The starting design was a 63-residue minibinder with three helices, directed at a YfiR family protein from Vibrio.

Target sequence: MSNLSKLLTLFLTLLAYFSPVYSYAGEREFALKAGFLYNFARYSTGEWFDENVDDQYVICSLDPDFVEVAGNTLKKQIVKSRPIKTRQITAPESGCHTLFVTKAVSNNFINSTEFKNSMIVGQQSSFIADGGHISFFLAGGKIRFEVSPENLSNAGIKLSSKVLRLGRIVDGSKTP

Starting binder sequence: DEDELSEEELDEMMREFFADMAKQFVKNYKELGDELDMSEEELEDMYIDYFFGLAEEEEEEEE

Predicted complex (target, then binder):
């Protein structure tokens, strides 16, 4: 049994340590998207987060399954010099630095004033045209994203060109 | 420049993107004081494979 077998064993142990019982394709996809959210925050600057005021970087979602997986995936991780916290919400609330919308919601939800300084990420078609900032999609079985630097800028967020080059740039609320 | 990346170019850049994240994850785990049986580089590679989707499939095939 090679070093690869030892690596896999340790990795699976880490995963089990952070999550009680697993199911599968959805959990791995959510874990990967949590990694994307970590990087989006890590490679962003701007006024939506202020380490002199905010004790934690808070990732919010309505979806309890995502909150559980992301909490396990990002456990003890630090971004913007602050620990990351995942939070399930049931209505718009302030204090979310990233909002991840896994299922369709009304435009009034994502455009609520409670999220005016939040990075708003989704995974539905037309999400950016509806006011979102970043939206995941699948291409060839791989997770990709589209992004509106304009929508991000309106929320006081600037995403690094390193990340922008990885995504598909789209116009904000004006889709072609 | 930004006109279009081929799928292969995009995959390479995504892998590098997650490789950098994996380094940060390992650094943060070291702050926990946990001792692991593998090197930092091995753990980084494992995170890259997991997040980029190269080795996650399968797993445990309970015999």
């Amino acid at each position: 049994m090679s070093n690869l077998s030892k690596l896999l064993t340790l990795f699976l142990t880490l995963l089990a340590y952070f999550s009680p019982v697993y199911s599968y394709a959805g959990e791995r996809e959510f874990a990967l998207k949590a990694g994307f959210l970590y990087n989006f925050a890590r490679y962003s600057t701007g006024e939506w987060f202020d380490e002199n005021v905010d004790d934690q970087y808070v990732i919010c979602s309505l979806d309890p399954d995502f909150v559980e997986v992301a909490g396990n995936t990002l456990k003890k991780q630090i971004v913007k010099s602050r620990p990351i916290k995942t939070r399930q919400i049931t209505a718009p609330e302030s204090g979310c630095h990233t909002l991840f919308v896994t299922k369709a919601v009304s435009n009034n939800f994502i455009n609520s004033t409670e999220f005016k300084n939040s990075m708003i990420v989704g995974q539905q078609s037309s999400f950016i045209a509806d006011g979102g900032h970043i939206s995941f999609f699948l291409a060839g079985g791989k997770i990709r994203f589209e992004v509106s630097p304009e929508n991000l800028s309106n929320a006081g967020i600037k995403l690094s060109s390193k990340v922008l080059r990885l995504g598909r740039i789209v116009d904000g609320s004006k889709t072609p | 420049d930004e006109d279009e990346l081929s799928e292969e170019e995009l995959d390479e850049m995504m892998r590098e993107f997650f490789a950098d994240m994996a380094k940060q994850f390992v650094k943060n785990y070291k702050e926990l004081g946990d001792e692991l049986d593998m090197s930092e580089e091995e753990l980084e590679d494992m995170y890259i494979d997991y997040f980029f989707g190269l080795a996650e499939e399968e797993e445990e095939e309970e015999e």

The binder's first helix formed most of the interface. Its Leu10, Met13, Met14 and Phe17 gathered around the target's Leu166, while its Phe18, Met21 and Phe25 continued along a target helix bearing Leu32, Gly35, Phe36 and Tyr38. Acidic binder side chains paired with the target's Arg42, Lys142 and Arg144. The second helix reached the target's Lys76, and the third laid Tyr50 and Phe51 against the target's Ala31.

All structures and effects described here came from computational prediction, and none was measured. Each mutant carried one substitution in the binder and was compared with the baseline, the best design up to that point.

For glutamate 57 to lysine, the predicted binding verdict was neutral. The glutamate, in the binder's tail, had only grazed the target's Arg28, and the lysine found no lasting partner. Although the binder's Gln24 gained a hydrogen bond to the target's Arg42, the starting design remained the baseline.

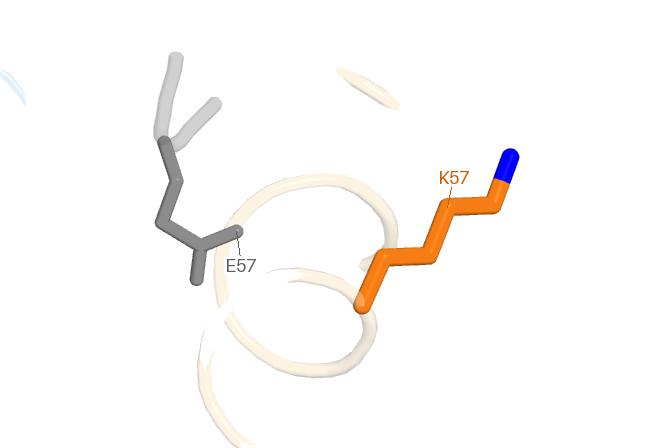
Glutamate 57 to lysine, with the old side chain gray and the new one orange; target residues, blue in these close-ups, are too distant to appear here. Each close-up shows one of several predicted models, with close polar atoms joined by dashes; some don't hold up in repeat predictions, and the text doesn't count them.

The computed call for leucine 10 to proline was a large loss. In the first helix, the leucine had rested against the target's Arg144 and Leu166, and the mutant could not be placed reliably. Proline lacks the backbone NH that a helix uses for hydrogen bonding, so it may have distorted the helix as well as removing packing.

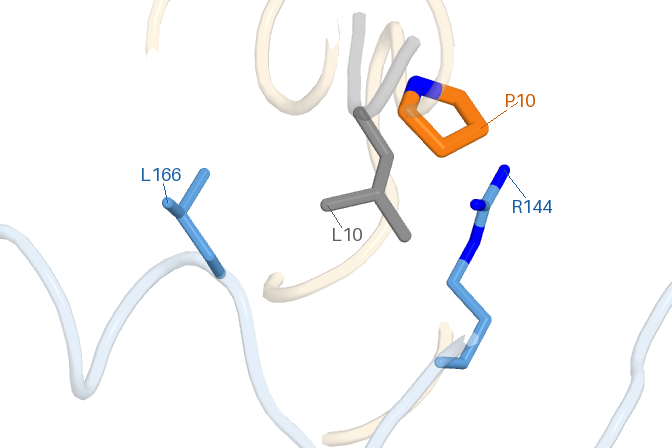
Leucine 10 to proline, beside the target's Arg144 and Leu166.

Tyrosine 47 to leucine was predicted to be unfavorable for binding, and the mutant's position on the target was uncertain. This third-helix tyrosine had merely brushed the target's Leu14, which hardly explains the loss. Its ring may instead have supported the binder's own fold.

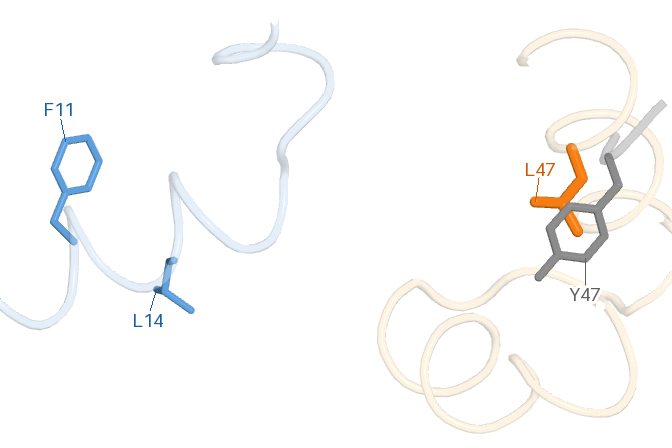
Tyrosine 47 to leucine, with the target's Phe11 and Leu14.

Versus the baseline, leucine 10 to glutamine was expected to bind worse. No dependable complex emerged. Glutamine fits well in helices but is polar, so this result suggests that the leucine's nonpolar contact with the target's Leu166 and Arg144 mattered in its own right.

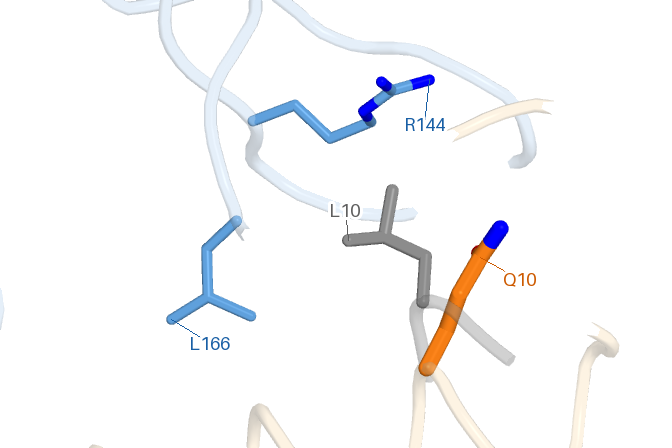
Leucine 10 to glutamine, near the target's Arg144 and Leu166.

When introduced into this binder, phenylalanine 25 to leucine impaired predicted binding. The ring, late in the first helix, had lain against the target's Tyr38, Leu74 and Gln77, whereas the mutant had no trustworthy placement. Leucine is also hydrophobic, but probably lacked the reach and flat face to span those residues.

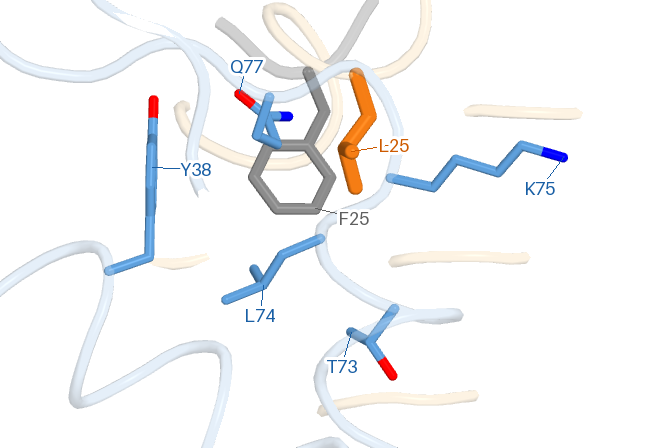
Phenylalanine 25 to leucine, among the target's Tyr38, Leu74 and Gln77.

For glutamate 59 to leucine, the modelled verdict was favorable. The glutamate, in the tail, had made no persistent contact. The leucine settled against the target's Glu29, Leu138 and Ile143, and its backbone formed a hydrogen bond with that of the target's Gly141. The binder shifted, and its Ala55 met the target's Leu32. Removing a negative charge near the target's Glu29 may have helped the tail dock. This mutant became the baseline.

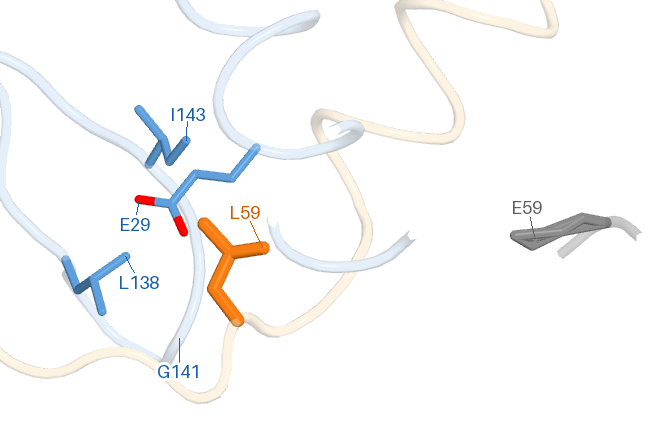
Glutamate 59 to leucine, with the target's Glu29, Leu138, Gly141 and Ile143.

The predicted call for glutamate 56 to serine was a large gain. At the end of the third helix, the glutamate had formed a salt bridge with the target's Lys142, which the serine scarcely reached. The contacts do not explain the improvement, though exposed salt bridges often contribute little, and a smaller, uncharged residue may have eased the fit of the acidic tail. Ser56 joined Leu59 in the baseline.

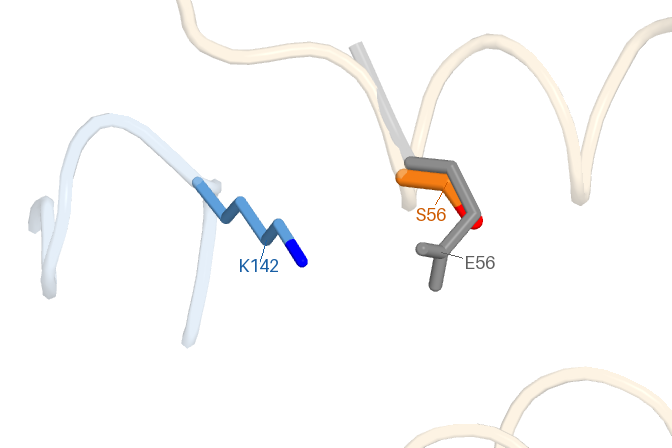
Glutamate 56 to serine, next to the target's Lys142.

Methionine 21 to phenylalanine was computed to be strongly unfavorable. From the middle of the first helix, the methionine had fitted against the target's Gly35, Tyr38 and Asn39, but the mutant found no convincing fit. A flexible chain can follow the shallow hollow that glycine leaves on a helix, where a rigid ring was probably too bulky.

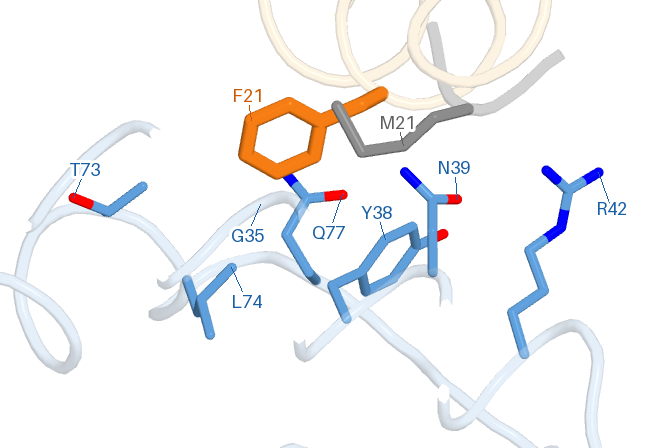
Methionine 21 to phenylalanine, facing the target's Gly35, Tyr38 and Asn39.

Against the baseline, phenylalanine 18 to aspartate was predicted to bind far worse. This first-helix ring had covered the target's Leu32, Gly35 and Phe36, and without it the binding arrangement was unresolved. Aspartate would leave that nonpolar patch poorly covered, and burying its charge there would be costly.

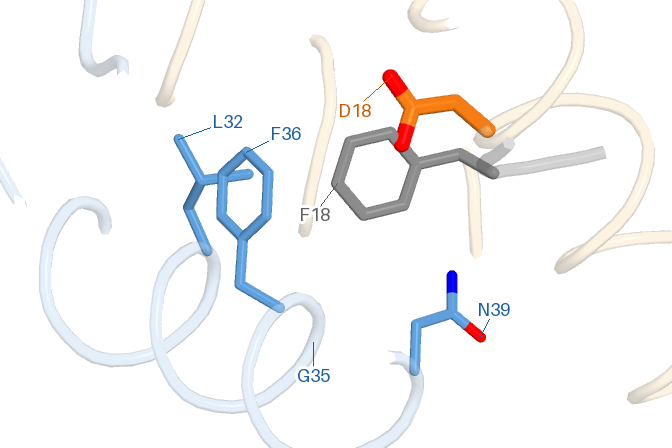
Phenylalanine 18 to aspartate, with the target's Leu32, Gly35 and Phe36.

Introducing aspartate 20 to glutamate weakened modelled binding. In the baseline, this first-helix aspartate had a salt bridge to the target's Lys162 and a hydrogen bond involving backbone with the target's Arg42. The glutamate only skimmed the target's Arg42 and Tyr43. Since the charge was unchanged, the extra methylene probably spoiled the geometry.

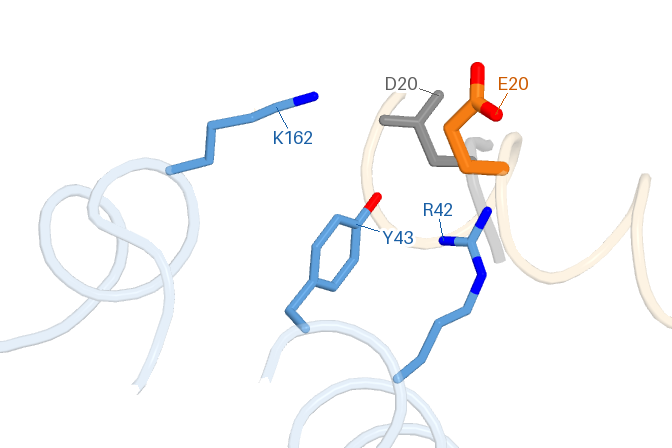
Aspartate 20 to glutamate, among the target's Arg42, Tyr43 and Lys162.

For leucine 54 to asparagine, the computed verdict was strongly unfavorable. The leucine, on the third helix, had leaned on the target's Arg28 and Leu32, while the shorter, polar asparagine held no contact. The binder moved, gaining some packing elsewhere but losing hydrogen bonds to the target's Asn39 and Ile78. The leucine thus appeared to steady the whole arrangement.

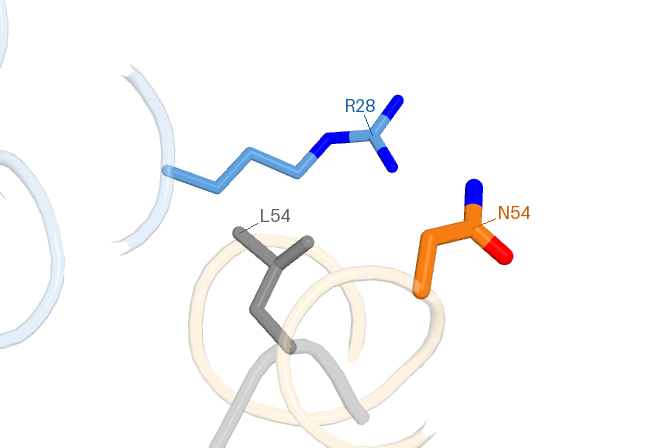
Leucine 54 to asparagine, near the target's Arg28.

The call for phenylalanine 51 to tyrosine was a large predicted loss. This third-helix ring had touched the target's Leu32 and Thr73, and the tyrosine kept only Leu32. The added hydroxyl may have lacked room or a hydrogen-bond partner in a largely nonpolar site.

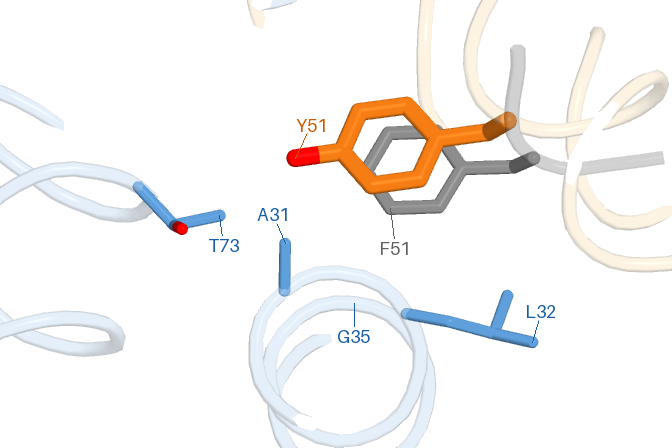
Phenylalanine 51 to tyrosine, with the target's Ala31, Leu32, Gly35 and Thr73.

Glutamate 58 to isoleucine was expected to be very unfavorable for binding. The glutamate, in the tail, had sat against the target's Gly141, whereas the isoleucine reached the target's Glu29 and Ile143. The binder's Leu59 moved toward the target's Lys142, losing both Ile143 and its backbone hydrogen bond to Gly141. The new hydrophobic residue seemed to compete with its neighbor for the same site.

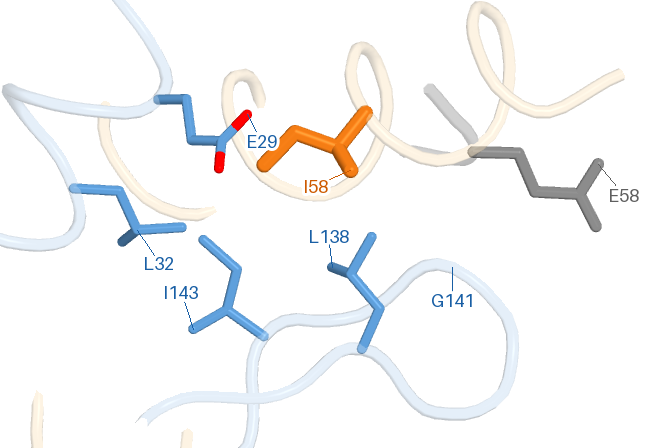
Glutamate 58 to isoleucine, beside the target's Glu29, Gly141 and Ile143.

Compared with the baseline, phenylalanine 25 to asparagine bound far worse in the prediction. The ring had been resting on the target's Tyr38 and Gln77, and the mutant could not be positioned with confidence. Leucine had kept the nonpolar character and asparagine did not, so the two results suggest that both ring shape and hydrophobicity counted.

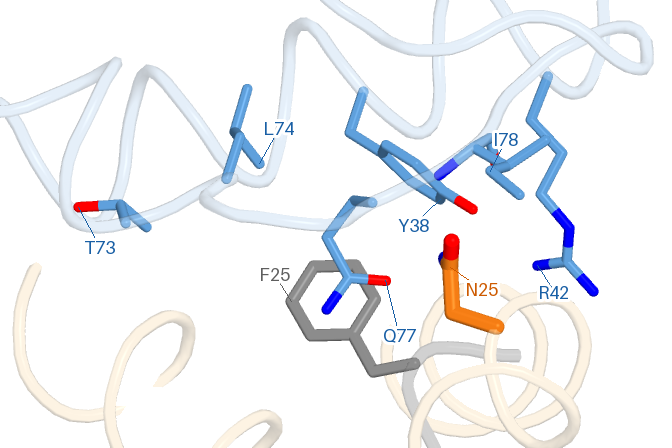
Phenylalanine 25 to asparagine, with the target's Tyr38, Leu74 and Gln77.

Placed in this binder, alanine 55 to valine sharply impaired computed binding. Both side chains touched the target's Leu32 from the third helix, but with valine the binder shifted. Despite new contacts from the first helix, its Leu54 left the target's Leu32 and its Leu59 lost the backbone bond to the target's Gly141. The branched valine, also a poorer helix former, probably wedged this close approach apart.

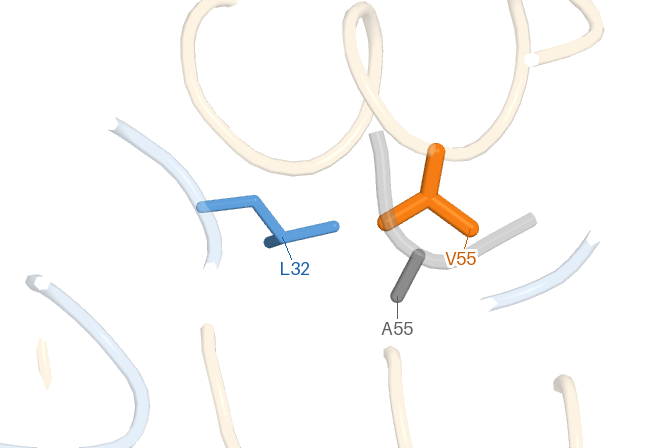
Alanine 55 to valine, against the target's Leu32.

For phenylalanine 17 to tyrosine, the predicted verdict was strongly unfavorable. This first-helix ring had been enclosed by the target's Phe36, Asn39, Tyr43 and Leu166, and the mutant yielded no reliable complex. Such a snug pocket probably could not accommodate an extra hydroxyl.

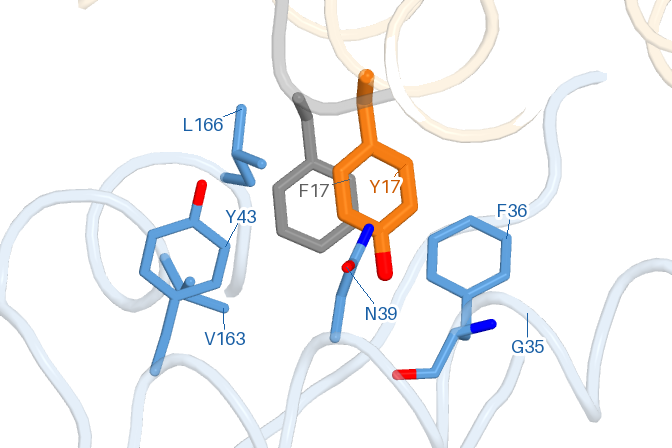
Phenylalanine 17 to tyrosine, surrounded by the target's Phe36, Asn39, Tyr43 and Leu166.

The modelled call for tyrosine 29 to histidine was a gain. Both rings, in the loop after the first helix, lay against the target's Lys76. Elsewhere, the binder's Phe25 regained the target's Leu74 and added a hydrogen bond involving backbone with the target's Gln77, while the binder's Leu5 reached the target's Arg165. The binder's Leu32 and Asp34 lost their contacts with the target's Lys76. The smaller ring may have let the first helix seat better, and His29 was carried into the baseline.

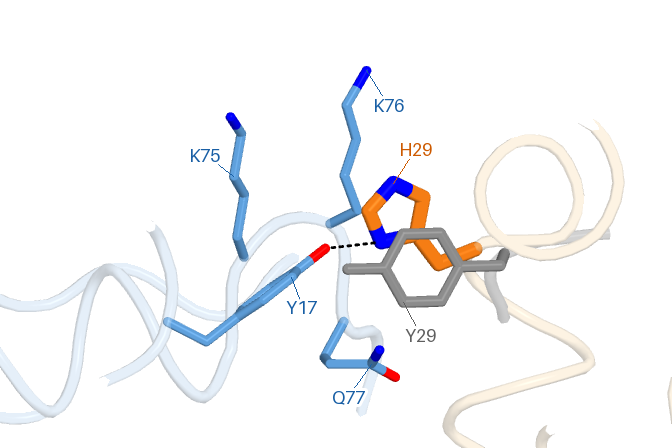
Tyrosine 29 to histidine, near the target's Lys75, Lys76 and Gln77.

Leucine 54 to glycine was predicted to be highly unfavorable. Contact with the target's Arg28 and Leu32 disappeared, and the binder shifted again. Its Asp11 gained salt bridges to the target's Lys142 and Arg144, but its Leu5, Met14 and Phe25 each lost a contact. Glycine can loosen a helix, though the similar result with asparagine points to the missing nonpolar side chain.

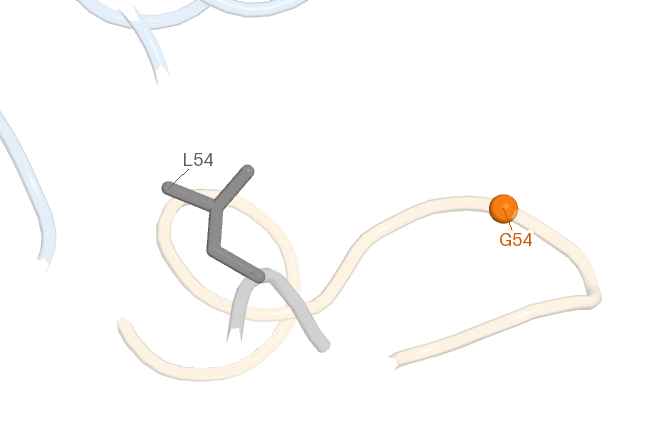
Leucine 54 to glycine, with no target residue near enough to be drawn.

Versus the baseline, leucine 59 to lysine was expected to bind about equally well. The lysine exchanged contact with the target's Ile143 for Leu138 and Gly141, and kept the backbone hydrogen bond to Gly141. A few contacts changed elsewhere. Lysine's long aliphatic stem could apparently stand in for leucine, suggesting that the site needed some packing and the backbone bond more than one particular side chain. The baseline kept Leu59.

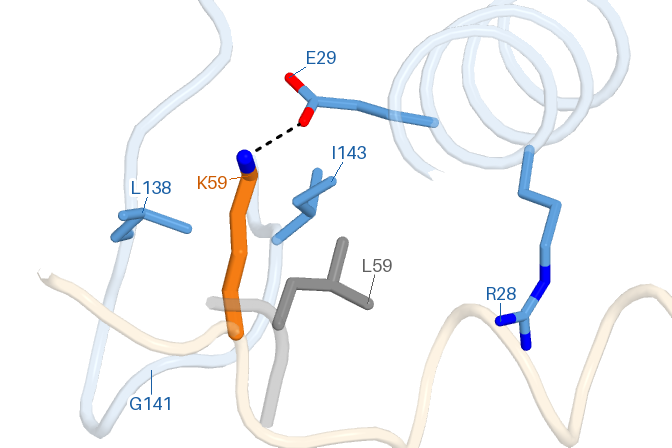
Leucine 59 to lysine, with the target's Glu29, Leu138, Gly141 and Ile143.

The best design overall combined glutamate 59 to leucine, glutamate 56 to serine and tyrosine 29 to histidine. It was predicted to bind far better than the starting design, with a confidently modelled interface.

Final binder sequence: DEDELSEEELDEMMREFFADMAKQFVKNHKELGDELDMSEEELEDMYIDYFFGLASEELEEEE

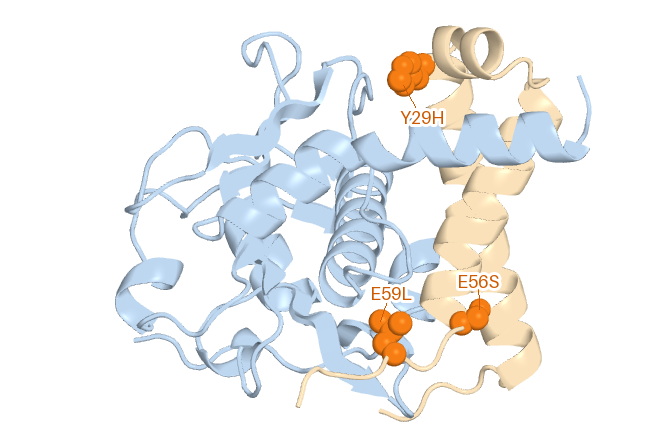
The final complex, with the target pale blue, the binder pale orange and the side chains that differ from the start as orange spheres.

For this target, the predictions favored a closely fitted hydrophobic stripe on the binder's first helix. That meant leucine at 10 against the target's Leu166, phenylalanines at 17 and 18 around its Phe36, flexible methionine at 21 over its Gly35, and phenylalanine at 25 between its Tyr38, Leu74 and Gln77. Alongside the stripe, the short aspartate at binder position 20 suited the target's Tyr43 and Lys162, and histidine was preferred to tyrosine at binder position 29.

On the third helix, the predictions favored phenylalanine at 51, leucine at 54 and a small alanine at 55, all meeting the target's Leu32, with tyrosine retained at 47 and serine at 56. In the tail, leucine or lysine at 59 allowed backbone pairing with the target's Gly141. The changes to avoid were hydroxyls on the rings at binder positions 17 and 51, extra bulk at 21 or 55, proline at 10, polar or smaller replacements for the hydrophobic anchors, and a competing hydrophobic residue at 58. Throughout, close fit appeared to count for more in predicted binding than additional salt bridges.